User: A phenylalanine on a strand, near two consecutive glutamates, marks this site on the Gnk2-homologous domain of Arabidopsis thaliana cysteine-rich repeat secretory protein 8.

The target is: MATFCDDRLSDNFTQTSSYKANRETLLSSLRDRSSLGTYSNATIGLSPDTVYGMFLCRGDLTKTSCSDCVKTATLEITKNNNCTSRKTALIFYEECMVRYSNVSF

The starting nanobody, numbered sequentially rather than by an antibody scheme, is: QVQLVESGGGLVQPGGSLRLSCAASGFTFSNYAMIWVRQAPGKGPEWIAYIEDDYPLYRDDSTKGRFTISRDNAKNTLYLQMTSLKPEDTALYYCARLPSYRSPSGYRGPGTQVTVSS

Predicted structure:
């Protein structure tokens, strides 16, 4: 598992539960969209609690494999204790990647 | 046996360029997404660039402007072209084959040192 809570781009949300709720909504949206294509991005919430995110699946995956990978990635990306309260995180698997951030990318 | 071996690091002045290589063996290289990661002393690992087939992804715009990831599947080799190097780029650079979500074991090389100093 290659999870990154990039300290130079990441900040802890000591902010309200709004960012955390927006992150949950974002990750759920990415899971739903992963059955529709191999790439998507989403933006959830309003400033200063906006969350940006994306997923990318390997182009040769079936829709089922892409969806399964993104489901695993979106659950695991916040499971790492170092990423639990981070505003920016990324998880890489060979089959897919998922990223969220408080800064547009 | 999966092996990744980086090369091309060294000492370079600010503003200089280096091309890093990662030689892969023991697996079908073209089937895997690959990543460059760097780690400075006392810091956590920092992803730099990822490539799946011909689709690169960079950590940020600054990295994209100075670094280029590429691969040559015929030579089983991953590359990182670095330009406009700065002292803050000093780190151990290593390549990695990413783990599967179904089997979370990954592989990385021992790394090549890049030192940017006047």
């Amino acid at each position: 598992m290659a999870t990154f809570c990039d300290d130079r781009l990441s900040d802890n949300f000591t902010q309200t539960s709004s960012y955390k709720a927006n992150r949950e909504t974002l990750l759920s949206s990415l899971r739903d969209r992963s059955s529709l294509g191999t790439y998507s991005n989403a933006t959830i919430g309003l400033s200063p609690d906006t969350v940006y995110g994306m997923f990318l699946c390997r182009g040769d995956l079936t829709k089922t494999s892409c969806s399964d990978c993104v489901k695993t990635a979106t659950l695991e990306i916040t499971k790492n204790n170092n990423c639990t309260s981070r505003k920016t995180a990324l998880i890489f698997y060979e089959e897919c990647m998922v990223r969220y951030s408080n800064v547009s990318f | 046996q999966v092996q990744l071996v980086e090369s091309g690091g060294g000492l370079v002045q600010p503003g200089g360029s280096l091309r890093l290589s990662c030689a892969a063996s023991g697996f079908t290289f073209s089937n895997y997404a690959m990543i460059w990661v760097r780690q400075a002393p006392g810091k956590g690992p920092e992803w730099i660039a990822y490539i799946e087939d011909d689709y690169p992804l960079y950590r940020d715009d600054s990295t994209k402007g100075r670094f280029t990831i590429s691969r040559d599947n015929a030579k089983n080799t991953l590359y990182l072209q670095m330009t406009s190097l700065k002292p803050e780029d000093t780190a151990l650079y290593y390549c990695a084959r990413l783990p599967s979500y179904r089997s979370p074991s990954g592989y990385r090389g021992p790394g090549t040192q890049v030192t940017v100093s006047s």

How do they meet?

Advisor: Every structure and outcome here is computed, with none measured experimentally. The binder's I35, V37, W47 and Y50 cover a hydrophobic patch formed by that phenylalanine, target F92, with F4 and L90. Binder residues 98 to 101, in CDR3, follow the target's Y93, E94 and E95, while CDR2 meets target R58. Each trial edits the working design, the best binder so far.

User: Does L98Y loosen the binder's hold?

Advisor: Yes, the predicted hold is greatly reduced. Binder L98 rests against target F92, Y93 and E94, and with tyrosine the binder cannot be placed reliably. The ring is probably too large for this space, so leucine stays.

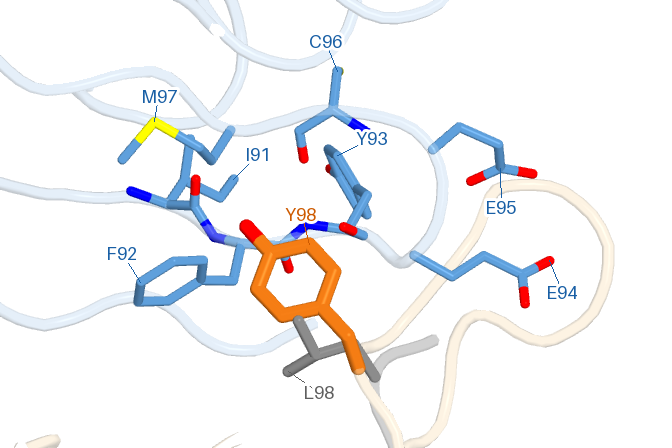
L98Y is overlaid on the earlier pose beside target F92, Y93 and E94, with the old side chain gray, the new orange and the target's residues blue. The close-ups each come from a single predicted structure, whose polar contacts are dashed; some don't hold up in repeat predictions, and the text doesn't count them.

User: Does E52Q do anything to binding?

Advisor: Yes, it strengthens predicted binding and joins the working design. In CDR2, glutamine keeps glutamate's contact with target R58 and adds L56, although binder L98 loses target E94. A neutral amide may sit more comfortably between a leucine and the target's acidic loop.

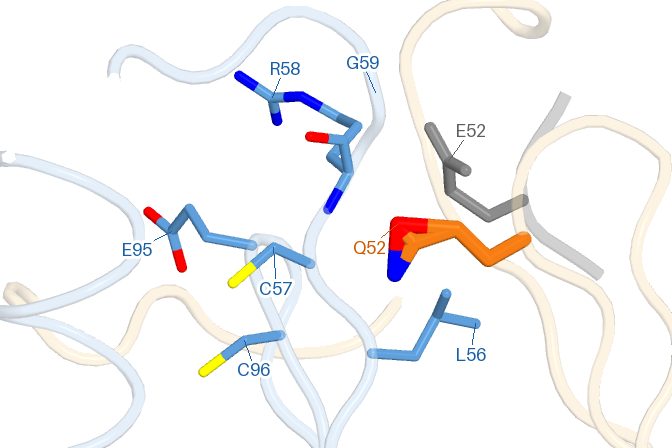
E52Q is shown with target L56, R58 and E95.

User: Is S100K an upgrade?

Advisor: No, it is a predicted sideways move, so serine stays. Its hydrogen bond to target E95 gives way to a salt bridge with E94, but the lysine also nears the target's positive R58. These effects may cancel.

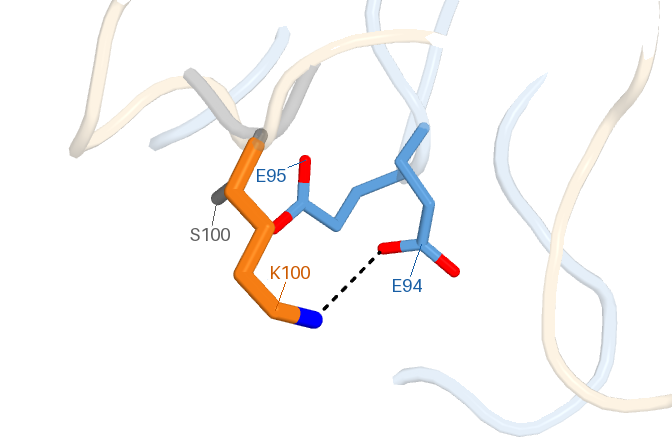
S100K is shown with target E94 and E95.

User: Is the S100D variant a poorer binder?

Advisor: Yes, it is predicted to be far poorer. Aspartate loses the hydrogen bond and places a negative charge beside target E94 and E95, making repulsion the likely cause. Binder Y55 also leaves target L56.

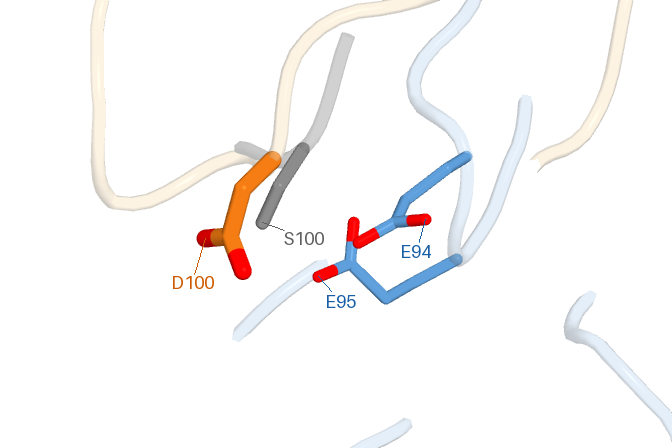
S100D appears beside target E94 and E95.

User: If we make Y55R and S100I, do we lose affinity?

Advisor: Yes, predicted affinity falls sharply. The working design has CDR2's Y55 against target L56 and its S100 bonded to target E95. The variant has no dependable modelled arrangement, and neither edit can be blamed alone.

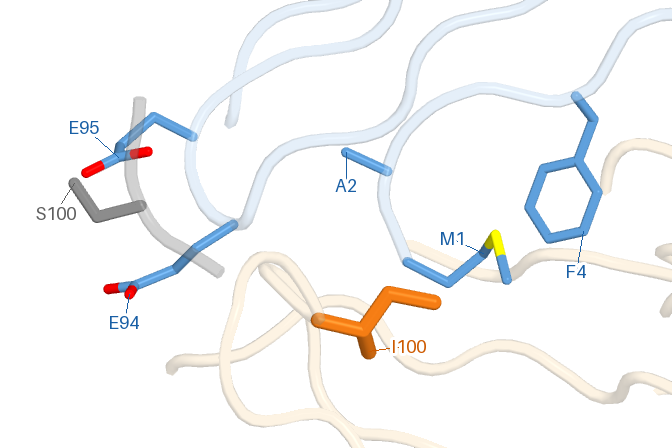
S100I is overlaid on the earlier pose near target E94 and E95.

User: Do Y50N and P99G reduce the hold?

Advisor: No, the modelled hold is about the same, and neither is kept. In CDR2, Y50 lies on target F92 and M97, whereas asparagine only grazes F92. Glycine at 99 loses target A2 but preserves the backbone hydrogen bond to E94. Binder Y55 leaves target L56, while binder P104 gains a backbone bond to target M1, perhaps offsetting the losses.

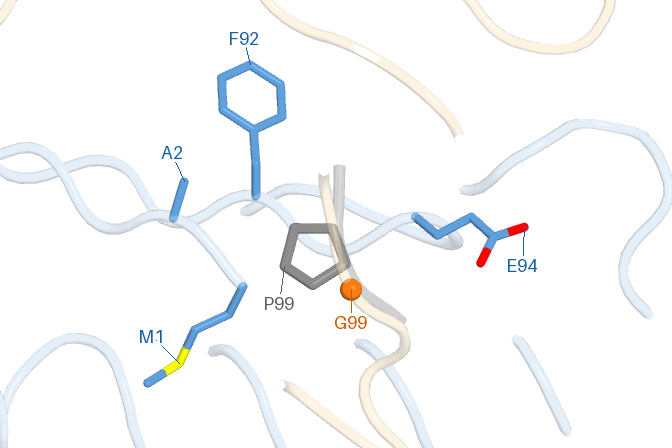
P99G is shown with target M1, A2, F92 and E94.

User: Do F29I and Y32N affect binding at all?

Advisor: Yes, they strengthen computed binding, and both CDR1 edits carry forward. Position 29 has no persistent target contact before or after. Y32 leans on target E94, which asparagine hardly reaches, and binder A33 now meets that glutamate. These contacts do not clearly explain the gain or assign it to either edit.

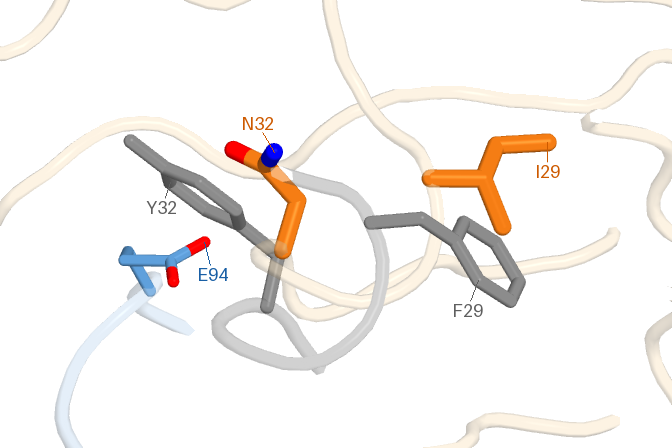
Y32N and F29I are shown with target E94.

User: Are P56I and L98P an upgrade over the working design?

Advisor: Yes, they are a predicted upgrade, and both are adopted. Neither residue at CDR2 position 56 steadily touches the target, and proline at 98 retains leucine's contacts with target F92 and Y93. Binder Y55 gains target M54, while binder A33 and L57 lose target E94 and M97, respectively. Moving prolines may favorably reshape the loops, but the individual contributions are unknown.

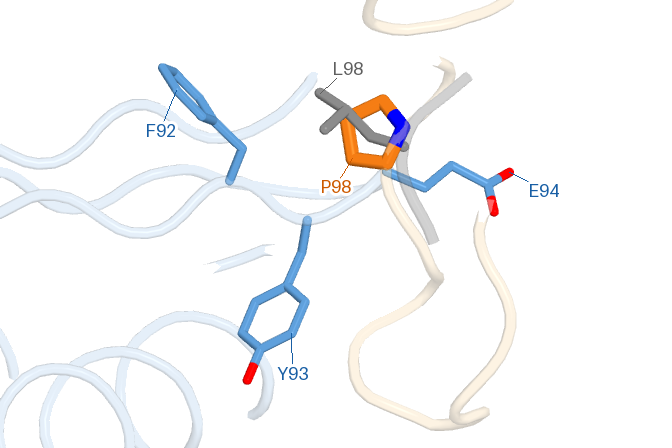
L98P appears with target F92, Y93 and E94.

User: Is the variant with I35V and R59K a poorer binder?

Advisor: No, it is modelled as equivalent and is not kept. Valine in CDR1 still meets target F92. In CDR2, lysine forms a backbone hydrogen bond with target R99, where arginine had no lasting partner. Further contacts, including binder P45 with target F4, bring no evident benefit.

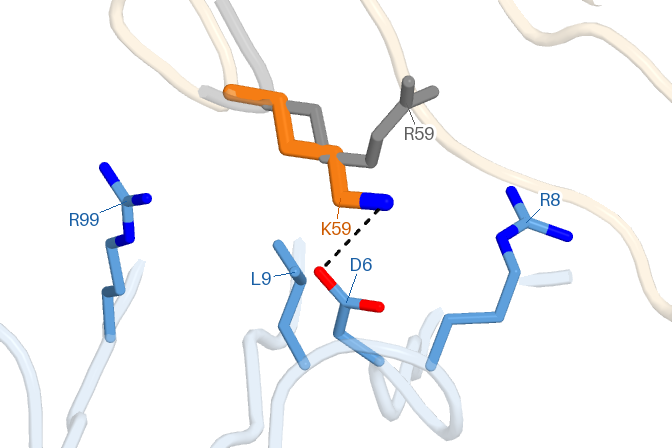
R59K is shown with target D6, R8, L9 and R99.

User: Do P99L and Y101T cost affinity?

Advisor: Yes, expected affinity falls. Leucine keeps the backbone bond to target E94. Binder Y101 spans the target's helix residues D68, C69 and T72, plus Y93 and E95. Threonine adds a hydrogen bond to E95 but no longer nestles against it or D68. Losing the broad ring may matter, though P99L could also contribute.

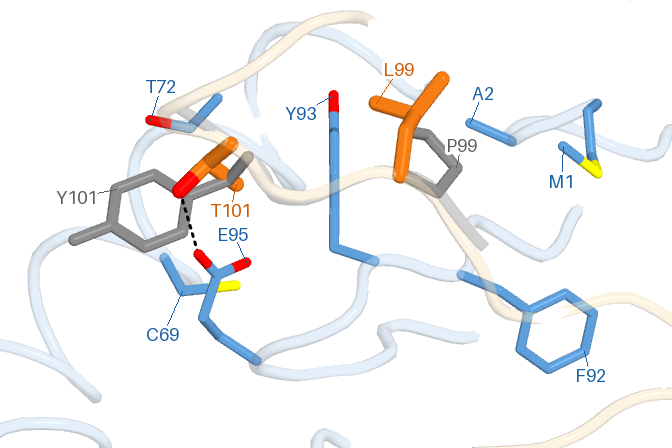
Y101T and P99L are shown with target A2, C69, T72, Y93 and E95.

User: Does N32R weaken the hold?

Advisor: No, the predicted hold is essentially unaffected, so asparagine stays. Arginine turns a glancing contact with target E94 into a salt bridge. The cost of desolvating and ordering a long side chain may consume that gain.

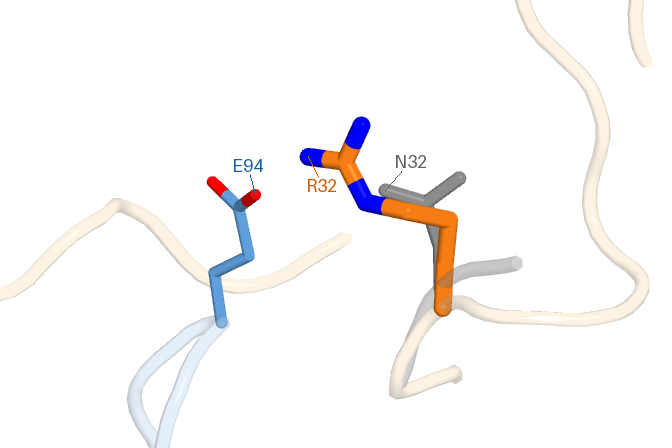
N32R appears beside target E94.

User: Do N32H and P99F do anything to binding?

Advisor: Yes, they weaken it in the prediction. Histidine gains a hydrogen bond to target E94, and phenylalanine adds target M1, A2 and Y93 while keeping the backbone bond. The added contacts do not explain the loss, though bulk at 99 may strain the loop.

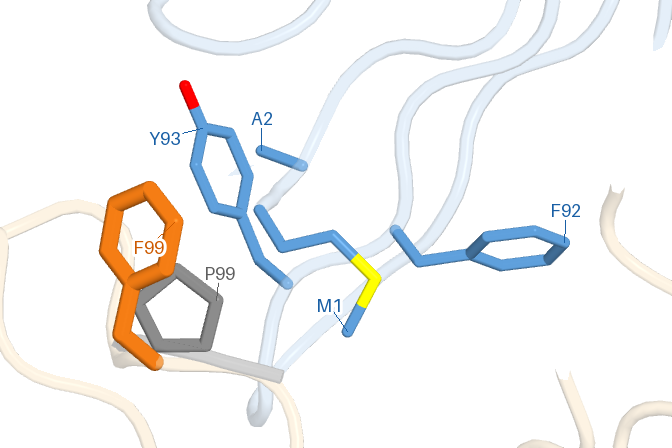
P99F is shown with target M1, A2, F92 and Y93.

User: Are P99Y and S100A an upgrade?

Advisor: No, they are a predicted downgrade. Tyrosine preserves the backbone bond and reaches target A2 and Y93. Alanine touches target E94 but cannot make serine's hydrogen bond to E95. Either the missing hydroxyl or the added bulk could be responsible.

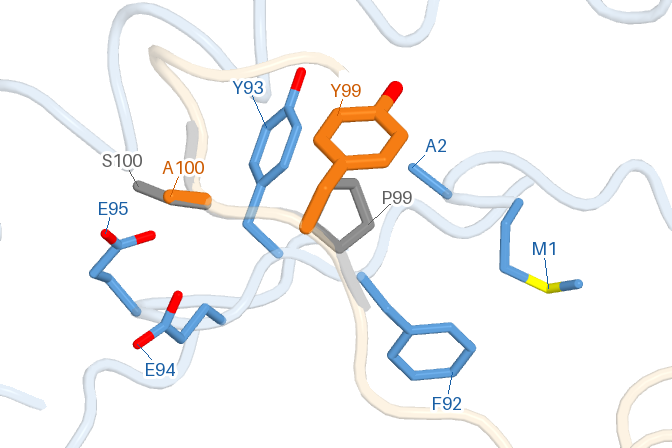
P99Y and S100A appear with target A2, Y93, E94 and E95.

User: Do Q52E and D53G make a poorer binder?

Advisor: Yes, the computed binder is poorer. Position 52 still touches target R58, but glycine loses binder D53's hydrogen bond to the backbone of target G59, and binder Y55 leaves target M54. The result agrees with the earlier preference for glutamine, although both edits may contribute.

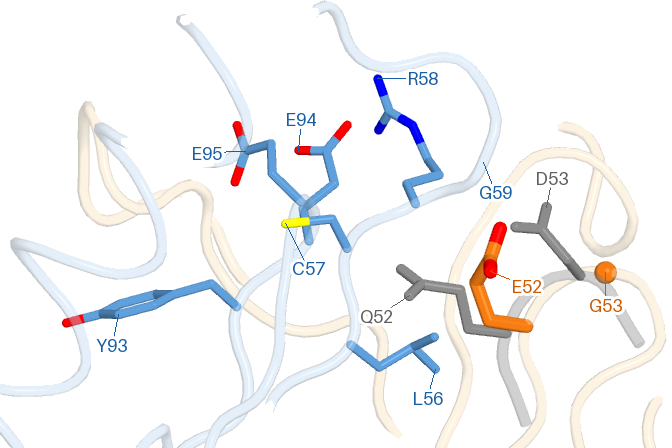
Q52E and D53G are shown with target L56, R58 and G59.

User: With Q52H and S100V, do we lose affinity?

Advisor: Yes, predicted affinity drops steeply. Histidine stays against target R58, while valine replaces serine's hydrogen bond with nonpolar bulk against target E94 and E95. Binder Y50, D53 and Y55 also lose target M97, G59 and M54, respectively, suggesting that the pair disturbs CDR2 more widely.

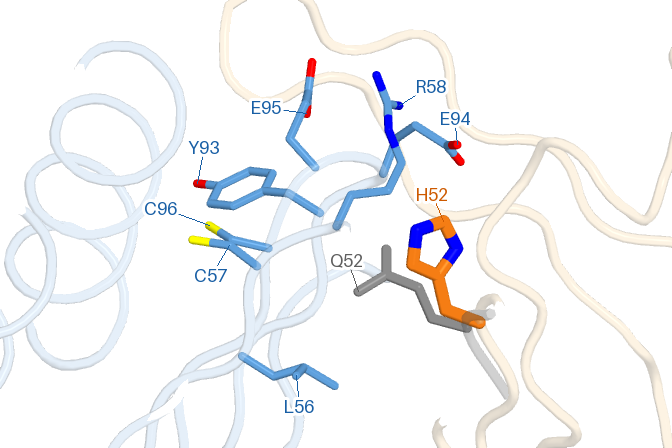
Q52H is shown with target L56, R58 and E94.

User: Does Y55F reduce the hold?

Advisor: No, the modelled hold is about unchanged, and tyrosine remains. Both rings cover target M54 and L56, so the hydroxyl appears dispensable on this hydrophobic surface.

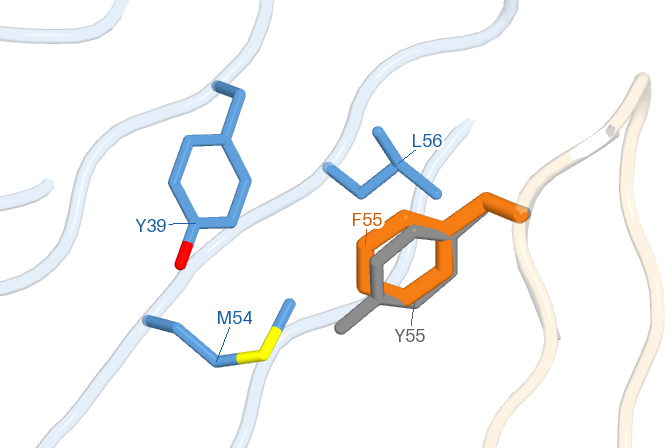
Y55F appears with target Y39, M54 and L56.

User: Do N31S and Y101F change binding?

Advisor: Not really, the pair is predicted to be neutral and is not adopted. Either residue at CDR1 position 31 only brushes target R58. Phenylalanine reproduces Y101's contacts, including the backbone bond with target E95, suggesting that the ring matters more than its hydroxyl.

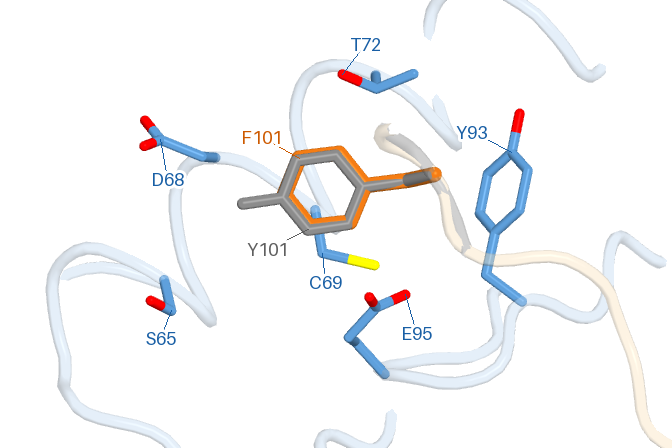
Y101F is shown with target D68, C69, T72, Y93 and E95.

User: Is Q52N an upgrade?

Advisor: No, it is a computed sideways move, so glutamine stays. The shorter amide scarcely reaches target R58, and its neighbors adjust: binder D54 replaces D53 in bonding to target G59, and binder Y50 trades target M97 for a hydrogen bond to Y93's backbone. A neutral amide may matter more here than close contact with the arginine.

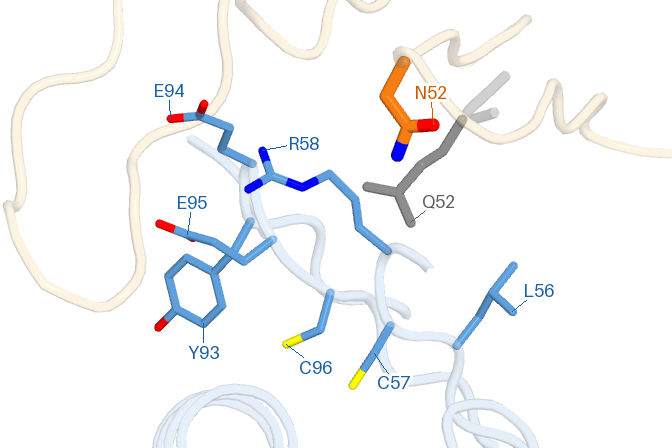
Q52N is shown with target L56, R58 and Y93.

User: Is the S100W variant a poorer binder?

Advisor: Yes, it is predicted to be poorer. Tryptophan spreads over target R58, E94 and E95 but loses serine's hydrogen bond. Extra surface apparently cannot replace a polar partner for the glutamates.

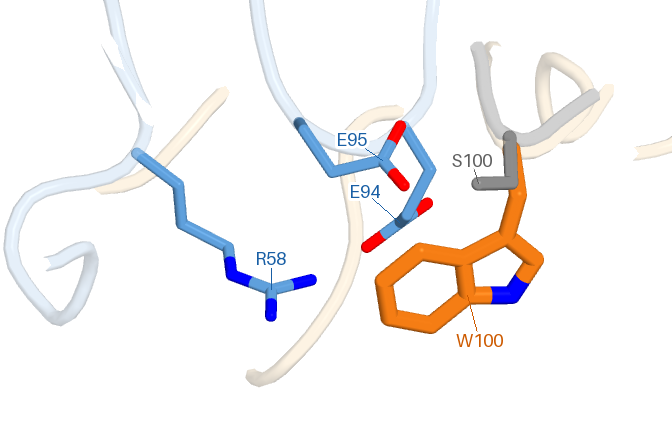
S100W appears with target R58, E94 and E95.

User: Which design is best overall?

Advisor: The working design carrying F29I, Y32N, E52Q, P56I and L98P is predicted to bind far better than the start, with a confidently modelled interface.

Its sequence is: QVQLVESGGGLVQPGGSLRLSCAASGFTISNNAMIWVRQAPGKGPEWIAYIQDDYILYRDDSTKGRFTISRDNAKNTLYLQMTSLKPEDTALYYCARPPSYRSPSGYRGPGTQVTVSS

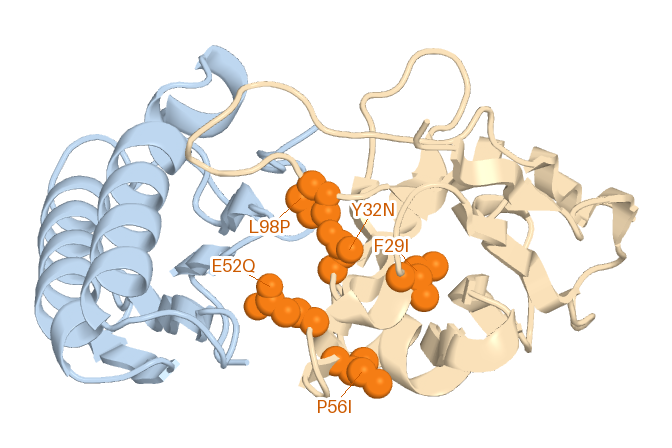
The final complex shows the target in pale blue and the binder in pale orange, with side chains changed from the start as orange spheres.

User: What does this target want from a binder?

Advisor: The predictions favor hydrophobic cover for the target's F4, L90 and F92 patch, supplied by binder I35, V37, W47 and Y50, though smaller residues at 35 and 50 are tolerated in paired edits. In CDR2, they favor a neutral amide at 52. Either tyrosine or phenylalanine at 55 suits target M54 and L56, and binder D53 bonds to the backbone of target G59.

In CDR3, they favor a compact nonpolar residue at 98, a backbone bond from 99 to target E94, and a partner for the target's glutamates at 100, either serine or lysine. An aromatic ring at 101 suits the target's helix.

They argue against tyrosine at 98, glutamate at 52, and aspartate or hydrophobic residues at 100. Large residues at 99 also look unfavorable, though they appear only in paired edits. Added contacts alone, even salt bridges to target E94, do not ensure better predicted binding.